Mutating a nanobody against a DUF5339 protein

The surface this nanobody covers is mostly a helical stretch near the C-terminal end of its target, a DUF5339 domain-containing protein from Morganellaceae. Acidic, basic and small polar side chains lie there alongside exposed leucines. Nothing here is measured: the structures and the effects on binding all come from a predictive model.

Target sequence: MKRLLLAFCLTPVLAMAENAPLNISELANDYCEITGQTLSEAYSTNKTNSELTQATIAKLKSENVDLKQLETLESDLRQNLATAIDAIRSNKSNFANEADFQKSLNDSISACKLQTELLLNKS

Starting binder: DVQLVESGGGLVQPGGSLRLSCAASESISSSTPMAWYRQGPGEQRELVAVILGDGNTIYADSVKGRFTISRDNAKNMVYLLMSNLRPEDTAVYYCNRGRDKPWGQGTQVTVSS

Predicted starting complex, target first:
């Protein structure tokens, strides 16, 4: 279903994070909002997969979203973003319109934030 | 937008039970994830339970096995059943979809002998 596809691509792959003193809610929020914006642009623009992925990595760095705290390799993130962008574009017809897509995307961003925050807090 | 209102808090003895309710001002899609947070005295707000659109639930380790999150989409309600309550569960409890601002007023739970 649409939800499962988007949520899988947004949620970071976490190993057990040690007791790092970090703002877990802000880290999860920023990661999920930035990657979520990429998927929004995949739907609404003709930017290439490479353009979107490079811009996303640059944005994460400029906003100080530390992938090490998420225990996510940049190379894995690039691959996951590329896969998600392709999936959105191949499945555009599953959405009645942009508003329908944005509703599903907002749910996926919320799931990303909640799952990421809990995963970071379990250690 | 949607407003979420928490209720059901109160004073209970250790080992007691409470059910918190979260009422939405309008229908929320069954696909929308819902969560409970809590904030104890002098503490940062923390996430304690999540229910996802597919019905899967995830809990913080501190409440696992004692708390149960559930939802009733027909009534636009989310619940938190709290069992075997401990003094450290004393907090203001909030429901949220992970993106809502501002937060609701919350509902106070006090566990004291």
């Amino acid at each position: 279903m649409k939800r499962l596809l988007l949520a899988f691509c947004l949620t970071p792959v976490l190993a057990m994070a040690e007791n790092a003193p970090l703002n877990i809610s802000e880290l999860a929020n920023d990661y999920c909002e930035i990657t979520g914006q990429t998927l929004s642009e995949a739907y609404s623009t003709n930017k290439t997969n490479s353009e979107l992925t490079q811009a996303t990595i640059a944005k994460l760095k400029s906003e100080n979203v530390d992938l090490k705290q998420l225990e996510t390799l940049e190379s894995d993130l690039r691959q996951n973003l590329a896969t998600a962008i392709d999936a959105i574009r191949s499945n555009k017809s599953n959405f009645a319109n942009e508003a329908d897509f944005q509703k599903s995307l907002n749910d996926s961003i919320s799931a990303c934030k909640l799952q990421t925050e809990l995963l970071l807090n379990k250690s | 937008d949607v407003q979420l209102v928490e209720s059901g808090g109160g004073l209970v003895q250790p080992g007691g039970s409470l059910r918190l309710s979260c009422a939405a001002s309008e229908s929320i899609s069954s696909s929308t994830p819902m969560a409970w947070y809590r904030q104890g005295p002098g503490e940062q707000r923390e996430l304690v339970a999540v229910i996802l659109g597919d019905g899967n639930t995830i809990y913080a380790d501190s409440v696992k096995g004692r708390f149960t999150i559930s939802r009733d989409n027909a009534k636009n309600m989310v619940y938190l059943l709290m069992s075997n309550l401990r003094p450290e569960d004393t907090a203001v409890y909030y429901c949220n979809r992970g993106r809502d601002k501002p937060w609701g007023q919350g509902t106070q739970v006090t566990v004291s002998s």

Residues are numbered sequentially along each chain, without an antibody numbering scheme. At the start, the binder's CDR1 residues S31 and T32 hydrogen-bond to target D107, with P33 against the helix beside them. Binder A35, L47, V50 and I58 together cover target L114 and L118, while CDR3 reaches the helix through R97 and R99. All mutations are in the binder, and each mutant is made from, and compared with, the best design so far.

1. How would T32V change the binder's engagement with the target? Result: Predicted engagement is far weaker, and the starting design stays. In CDR1, T32 hydrogen-bonds to target D107. Valine has nearly the same shape but a methyl in place of the hydroxyl, and the model cannot place this mutant with confidence. The hydroxyl probably matters beside that carboxylate.

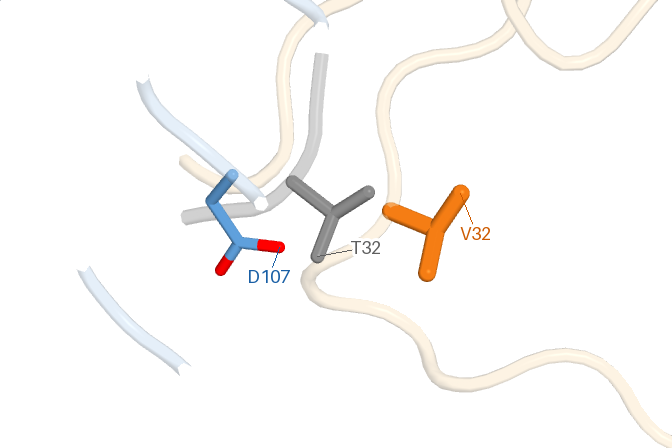
T32V beside target D107, with the old side chain gray, the new one orange and target residues blue. In every panel, a dashed line is a polar contact in that particular model; the text counts only contacts that most of the models share.

2. Do V50I and I58L together impair binding? Result: No, predicted binding improves, and both are carried forward. In CDR2, I50 covers target L114 and L118 as valine did, while position 58 moves from target L118 to Q115. Binder R99 loses its hydrogen bond to target N106 and its contact with S110, but also leaves the like-charged K113. Better hydrophobic fit or less repulsion could contribute, and neither mutation can be credited alone.

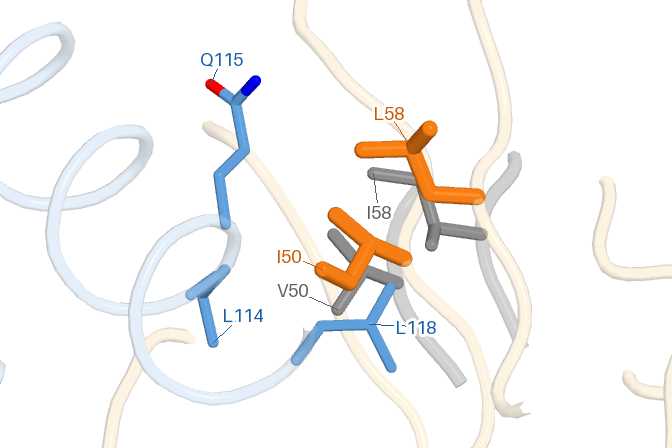
V50I and I58L with target L114, Q115 and L118.

3. Does the pair S29W and P33V help, hurt or make no difference? Result: It hurts badly in the prediction and is dropped. In CDR1, S29 only grazes target K103, whereas P33 lies against D107, S110 and A111. The mutant has no reliable placement. Tryptophan may be too bulky, or losing the rigid proline may loosen the loop.

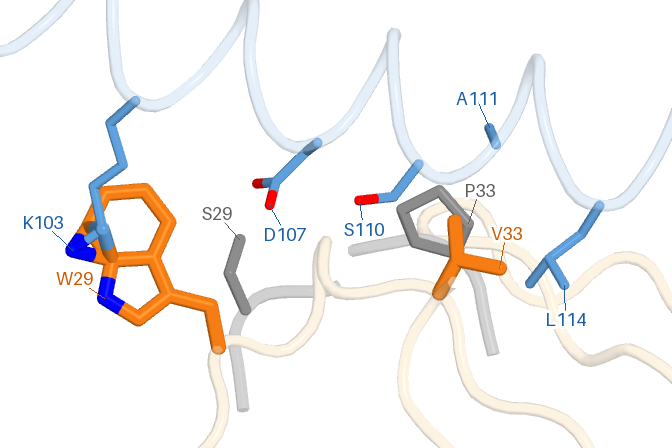
S29W and P33V with target K103, D107, S110, A111 and L114.

4. How would I50E with L52A change engagement? Result: It is expected to weaken sharply, so neither is kept. In CDR2, I50 meets target L114 and L118, and L52 meets Q115. The model finds no convincing arrangement for the mutant. A charge against leucines is likely costly, and alanine offers less surface than leucine, but these effects cannot be separated.

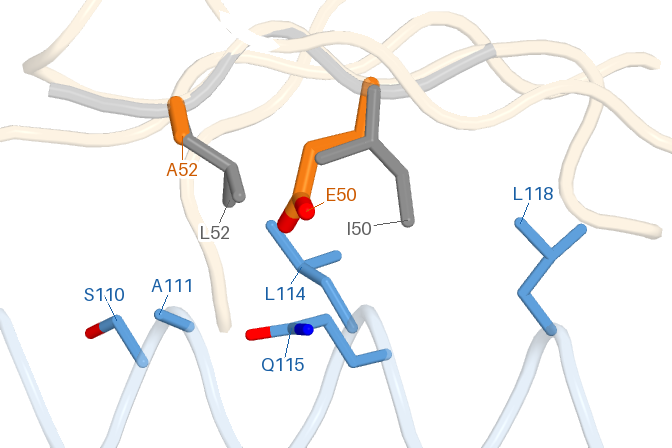
I50E and L52A with target A111, L114, Q115 and L118.

5. Do I50V, L58F and K101Y impair binding? Result: No, predicted binding improves greatly, and this becomes the best design so far. The restored V50 still covers target L114 and L118, and F58 takes over leucine's contact with Q115. Position 101 in CDR3 makes no lasting contact before or after. Elsewhere, binder S31 gains a hydrogen bond to target K103, binder L52 reaches target A111, and binder R99 forms a salt bridge with target E117. The gain may come from this resettling, though no single mutation can claim it.

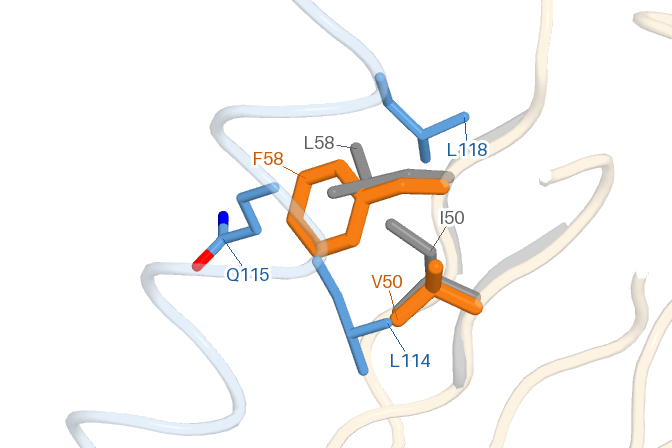
I50V and L58F with target L114, Q115 and L118.

6. How do L52I, F58I and Y101G rate together: helpful, harmful or neutral? Result: They are predicted to be very harmful and are discarded. I52 keeps target A111 and adds Q115, I58 keeps target Q115 and adds L118, and position 101 still has no consistent partner. These contacts do not explain the loss, and they show that touching more residues need not improve a design.

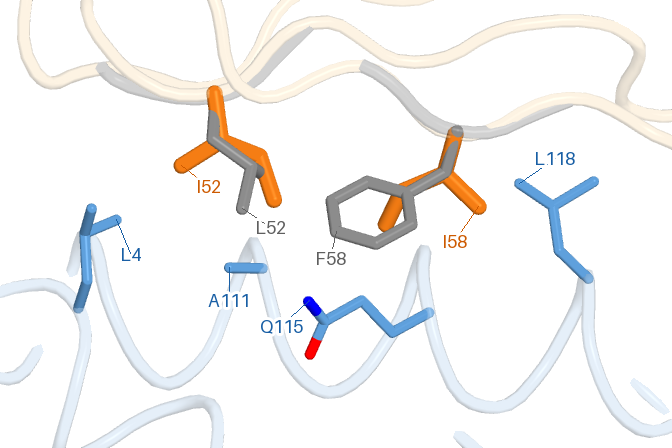
L52I and F58I with target L4, A111, Q115 and L118.

7. What would S31Y, V50W and D100H do to engagement? Result: Modelled engagement falls steeply, and all are rejected. Beforehand, S31 hydrogen-bonds to target K103 and D107, V50 fits against target L114 and L118, and D100 in CDR3 forms a salt bridge with target K113. The mutant's position on the target is uncertain. Large rings may crowd sites suited to small side chains, and histidine removes the charge that pairs with K113.

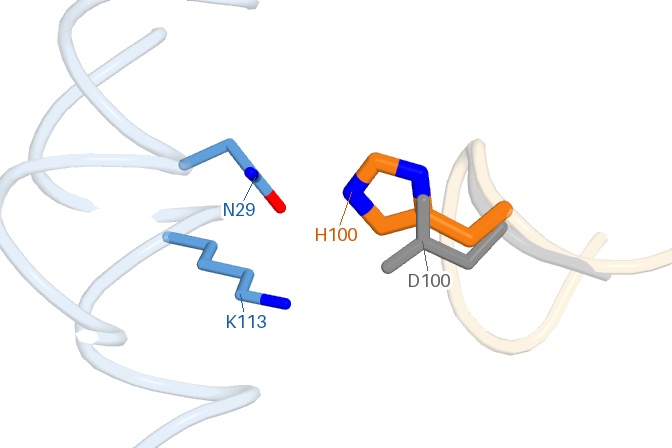
D100H with target N29 and K113.

8. Does S31N impair binding? Result: No, predicted binding is about the same, and serine is retained. Its hydrogen bonds to target K103 and D107 give way to a faint contact between asparagine and D107, while binder L52 gains contact with target Q115. The serine's bonds appear dispensable here, or their loss is offset.

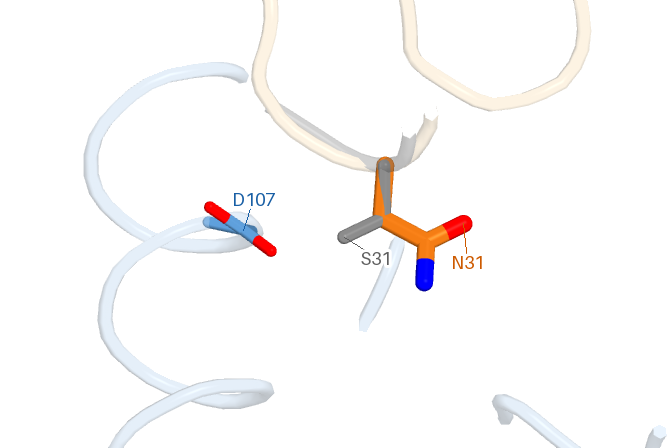
S31N beside target D107.

9. Is R99H a help, a hindrance or neutral? Result: It is a large hindrance in the model, so arginine stays. Both side chains at this CDR3 position rest against target S25, but the salt bridge with target E117 becomes a hydrogen bond. Histidine is shorter and mostly uncharged, which probably makes it a poorer partner for glutamate.

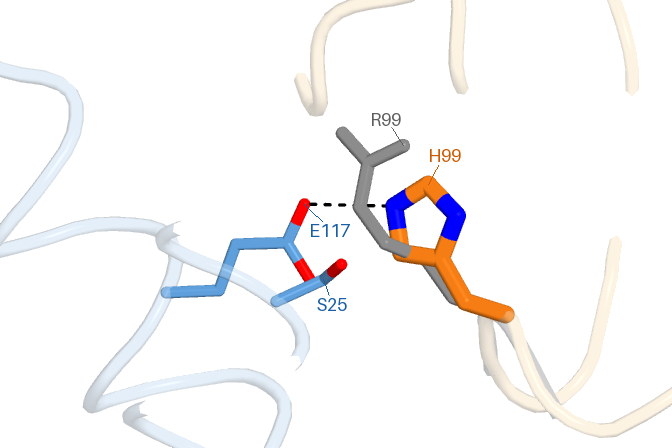
R99H with target S25 and E117.

10. How would T32S with R99K change engagement? Result: The prediction is much weaker engagement, and the pair is set aside. T32 only brushes target K103 and D107, and serine brushes just D107. K99 keeps contact with target S25 and hydrogen-bonds to it, but the E117 salt bridge is gone. Binder S31 also loses its bond to target K103, while P33 gains contact with target L114. Positive charge alone may not suffice at 99, although T32S could share the blame.

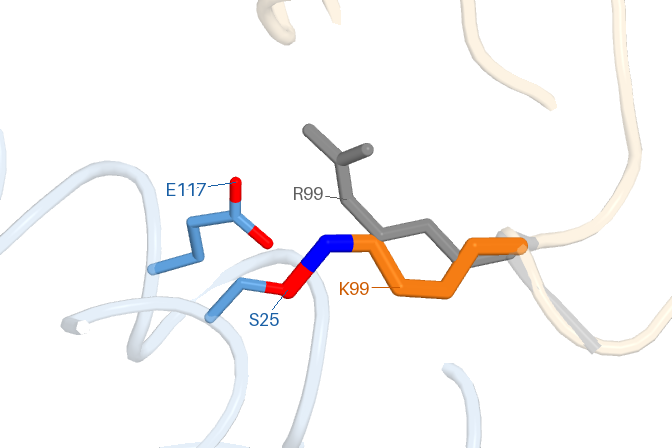
R99K with target S25 and E117.

11. Does T32D impair binding? Result: Yes, predicted binding is impaired, and threonine remains. In place of threonine's light contacts, aspartate forms a salt bridge with target K103 but also brings a negative charge near target D107. The repulsion seems to outweigh the new pairing. Taken with T32V, this suggests a preference for a polar but uncharged side chain.

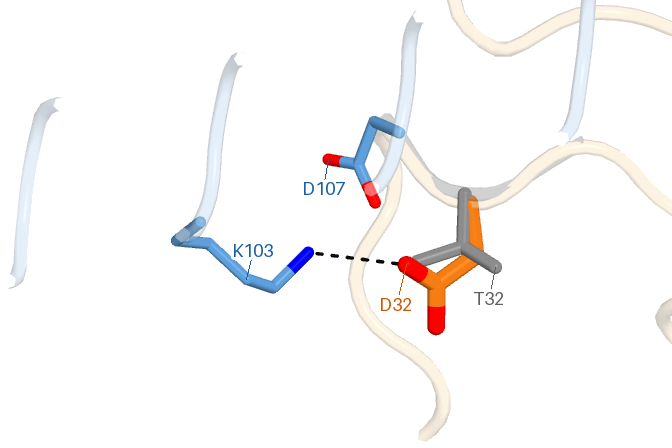
T32D with target K103 and D107.

12. Does D100E help, hurt or leave things alone? Result: It is essentially neutral in the prediction, and aspartate stays. The longer glutamate preserves the salt bridge with target K113 and avoids aspartate's closeness to the acidic target E33, without evident benefit. Either acid appears to serve.

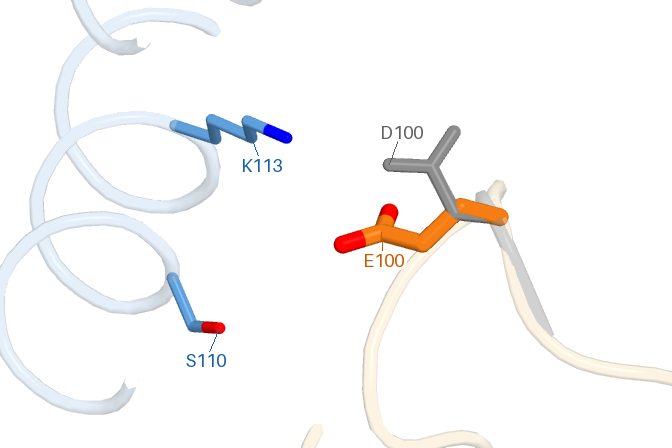
D100E with target S110 and K113.

13. How would G98D change engagement? Result: Predicted engagement strengthens, and this mutant becomes the best design so far. Glycine at this CDR3 position has no lasting target contact, whereas aspartate hydrogen-bonds to target S110 and lies against S110 and K113. Binder T32, P33 and L52 gain contacts with target D107, L114 and Q115 respectively, while binder S31 loses its bond to K103 and binder F58 eases off Q115. Aspartate plausibly fills an unused polar site, where the nearby lysine suits its charge.

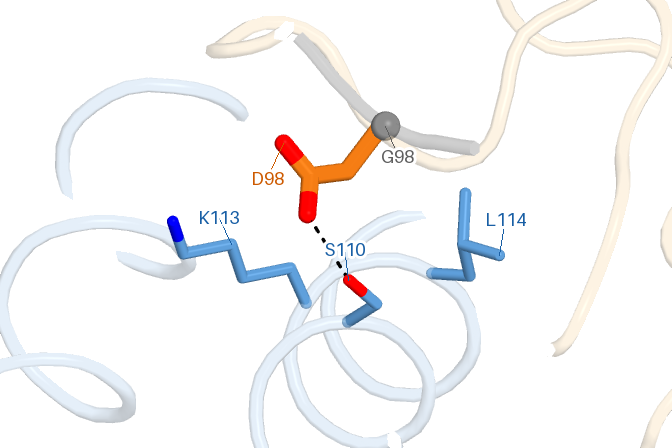
G98D with target S110, K113 and L114.

14. Do P33W and R99Q impair binding? Result: Yes, severely according to the model, and neither is adopted. P33 sits against target D107, S110, A111 and L114, and R99 pairs with target E117. No trustworthy complex emerges for the mutant. Tryptophan probably cannot fit so close to the helix, and glutamine cannot form the salt bridge.

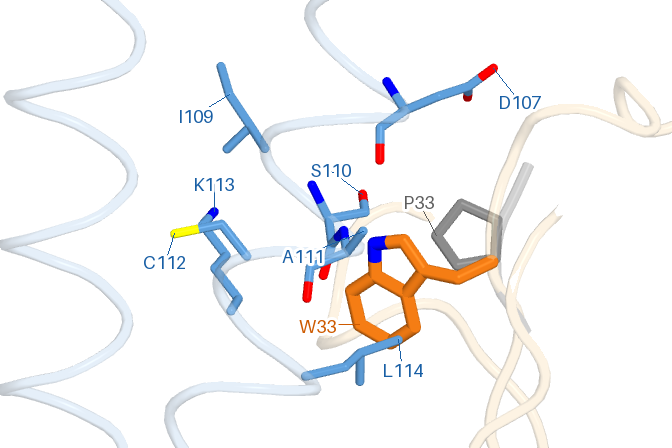
P33W with target D107, S110, A111 and L114.

15. Are L52S, F58G and R97N together helpful, harmful or neutral? Result: They are computed to be very harmful and are not kept. S52 trades leucine's contacts with target A111 and Q115 for a hydrogen bond to Q115. Position 58 only skims the target either way. R97 has a salt bridge with target D107 and hydrogen bonds to S110 and the N106 backbone, whereas asparagine merely grazes S110 and L114. Binder R99 takes over the N106 and D107 interactions, but binder T32, A35 and D98 each lose a contact. Losing R97's network is a plausible cause, though it is not isolated.

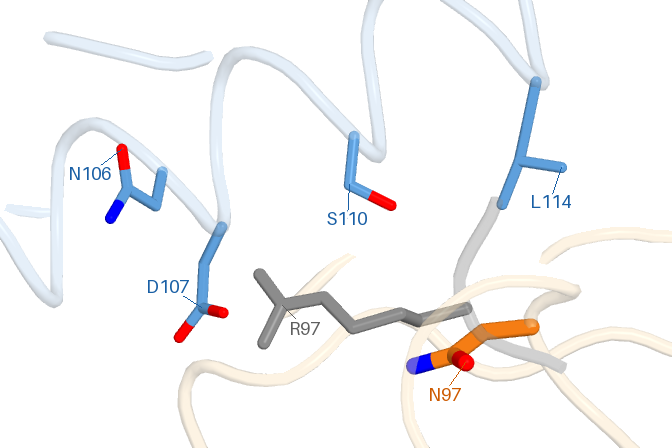
R97N with target N106, D107, S110 and L114.

16. How would R99H change engagement now that D98 is present? Result: Predicted engagement is again far weaker, and arginine is kept. Where arginine rests on target S25 and pairs with E117, histidine hardly reaches either. Binder T32, P33 and L52 lose contacts, while F58, D61 and R97 gain some. Arginine's reach and charge seem to matter in both backgrounds.

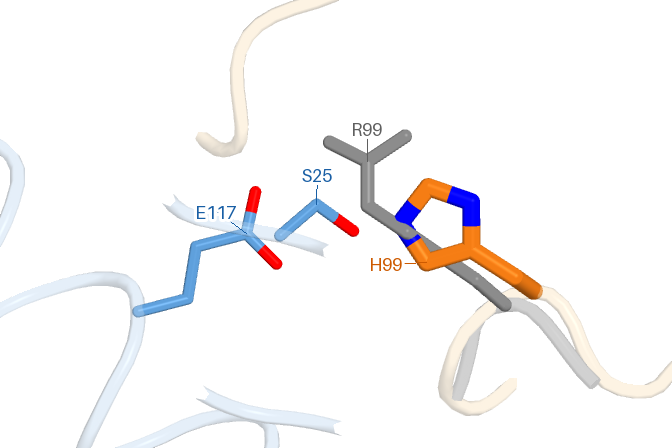
R99H with target S25 and E117.

17. Do S31P, P33R and R99H impair binding? Result: Yes, predicted binding suffers greatly, and the mutant is discarded. The model gives it no dependable position. Proline cannot make S31's hydrogen bond to target D107, arginine puts bulk and charge where P33 nestles against target A111 and L114, and histidine replaces the partner of target E117. R99H is damaging alone, so the cost of the CDR1 mutations is unknown.

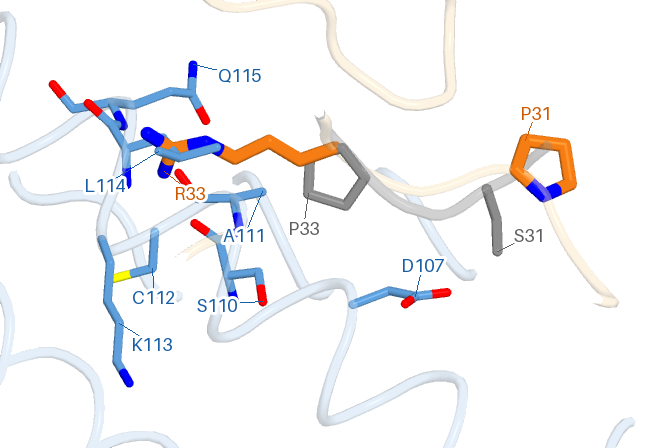
S31P and P33R with target D107, S110, A111 and L114.

The best design overall is mutant 13, which differs from the start by I58F, G98D and K101Y. Its predicted binding is far better than the starting design's, and its interface is modelled with confidence.

Final binder: DVQLVESGGGLVQPGGSLRLSCAASESISSSTPMAWYRQGPGEQRELVAVILGDGNTFYADSVKGRFTISRDNAKNMVYLLMSNLRPEDTAVYYCNRDRDYPWGQGTQVTVSS

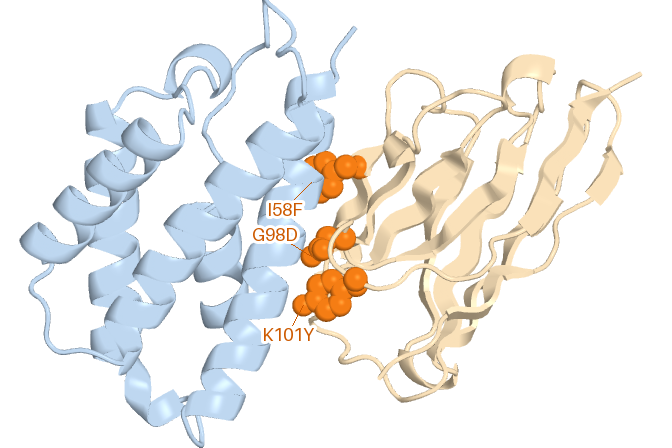
The final complex, with the target pale blue, the binder pale orange and side chains that differ from the start as orange spheres.

The predictions favor a binder that covers the target's leucines with nonpolar side chains and matches the polar residues around them. Binder P33, A35, L47 and V50 cover target L114, with L47 and V50 extending to L118, while L52 meets target A111 and Q115. Valine and isoleucine at 50 both appear in improved designs. F58 and Y101 arrive with a large predicted gain, but neither has a firm contact in the final model, so their roles are unresolved.

On the polar side, the predictions favor threonine at 32 beside target D107, aspartate at 98 against target S110 and K113, and arginine at 99 for target E117. Either acid at 100 pairs with K113, and position 31 accepts serine or asparagine. R97 ties into target N106, D107 and S110, though it is never changed alone.

The models argue against valine or aspartate at 32 and histidine at 99. With less certainty, because these come in combined mutants, they also disfavor lysine or glutamine at 99, replacing P33, and charge or great bulk at 50.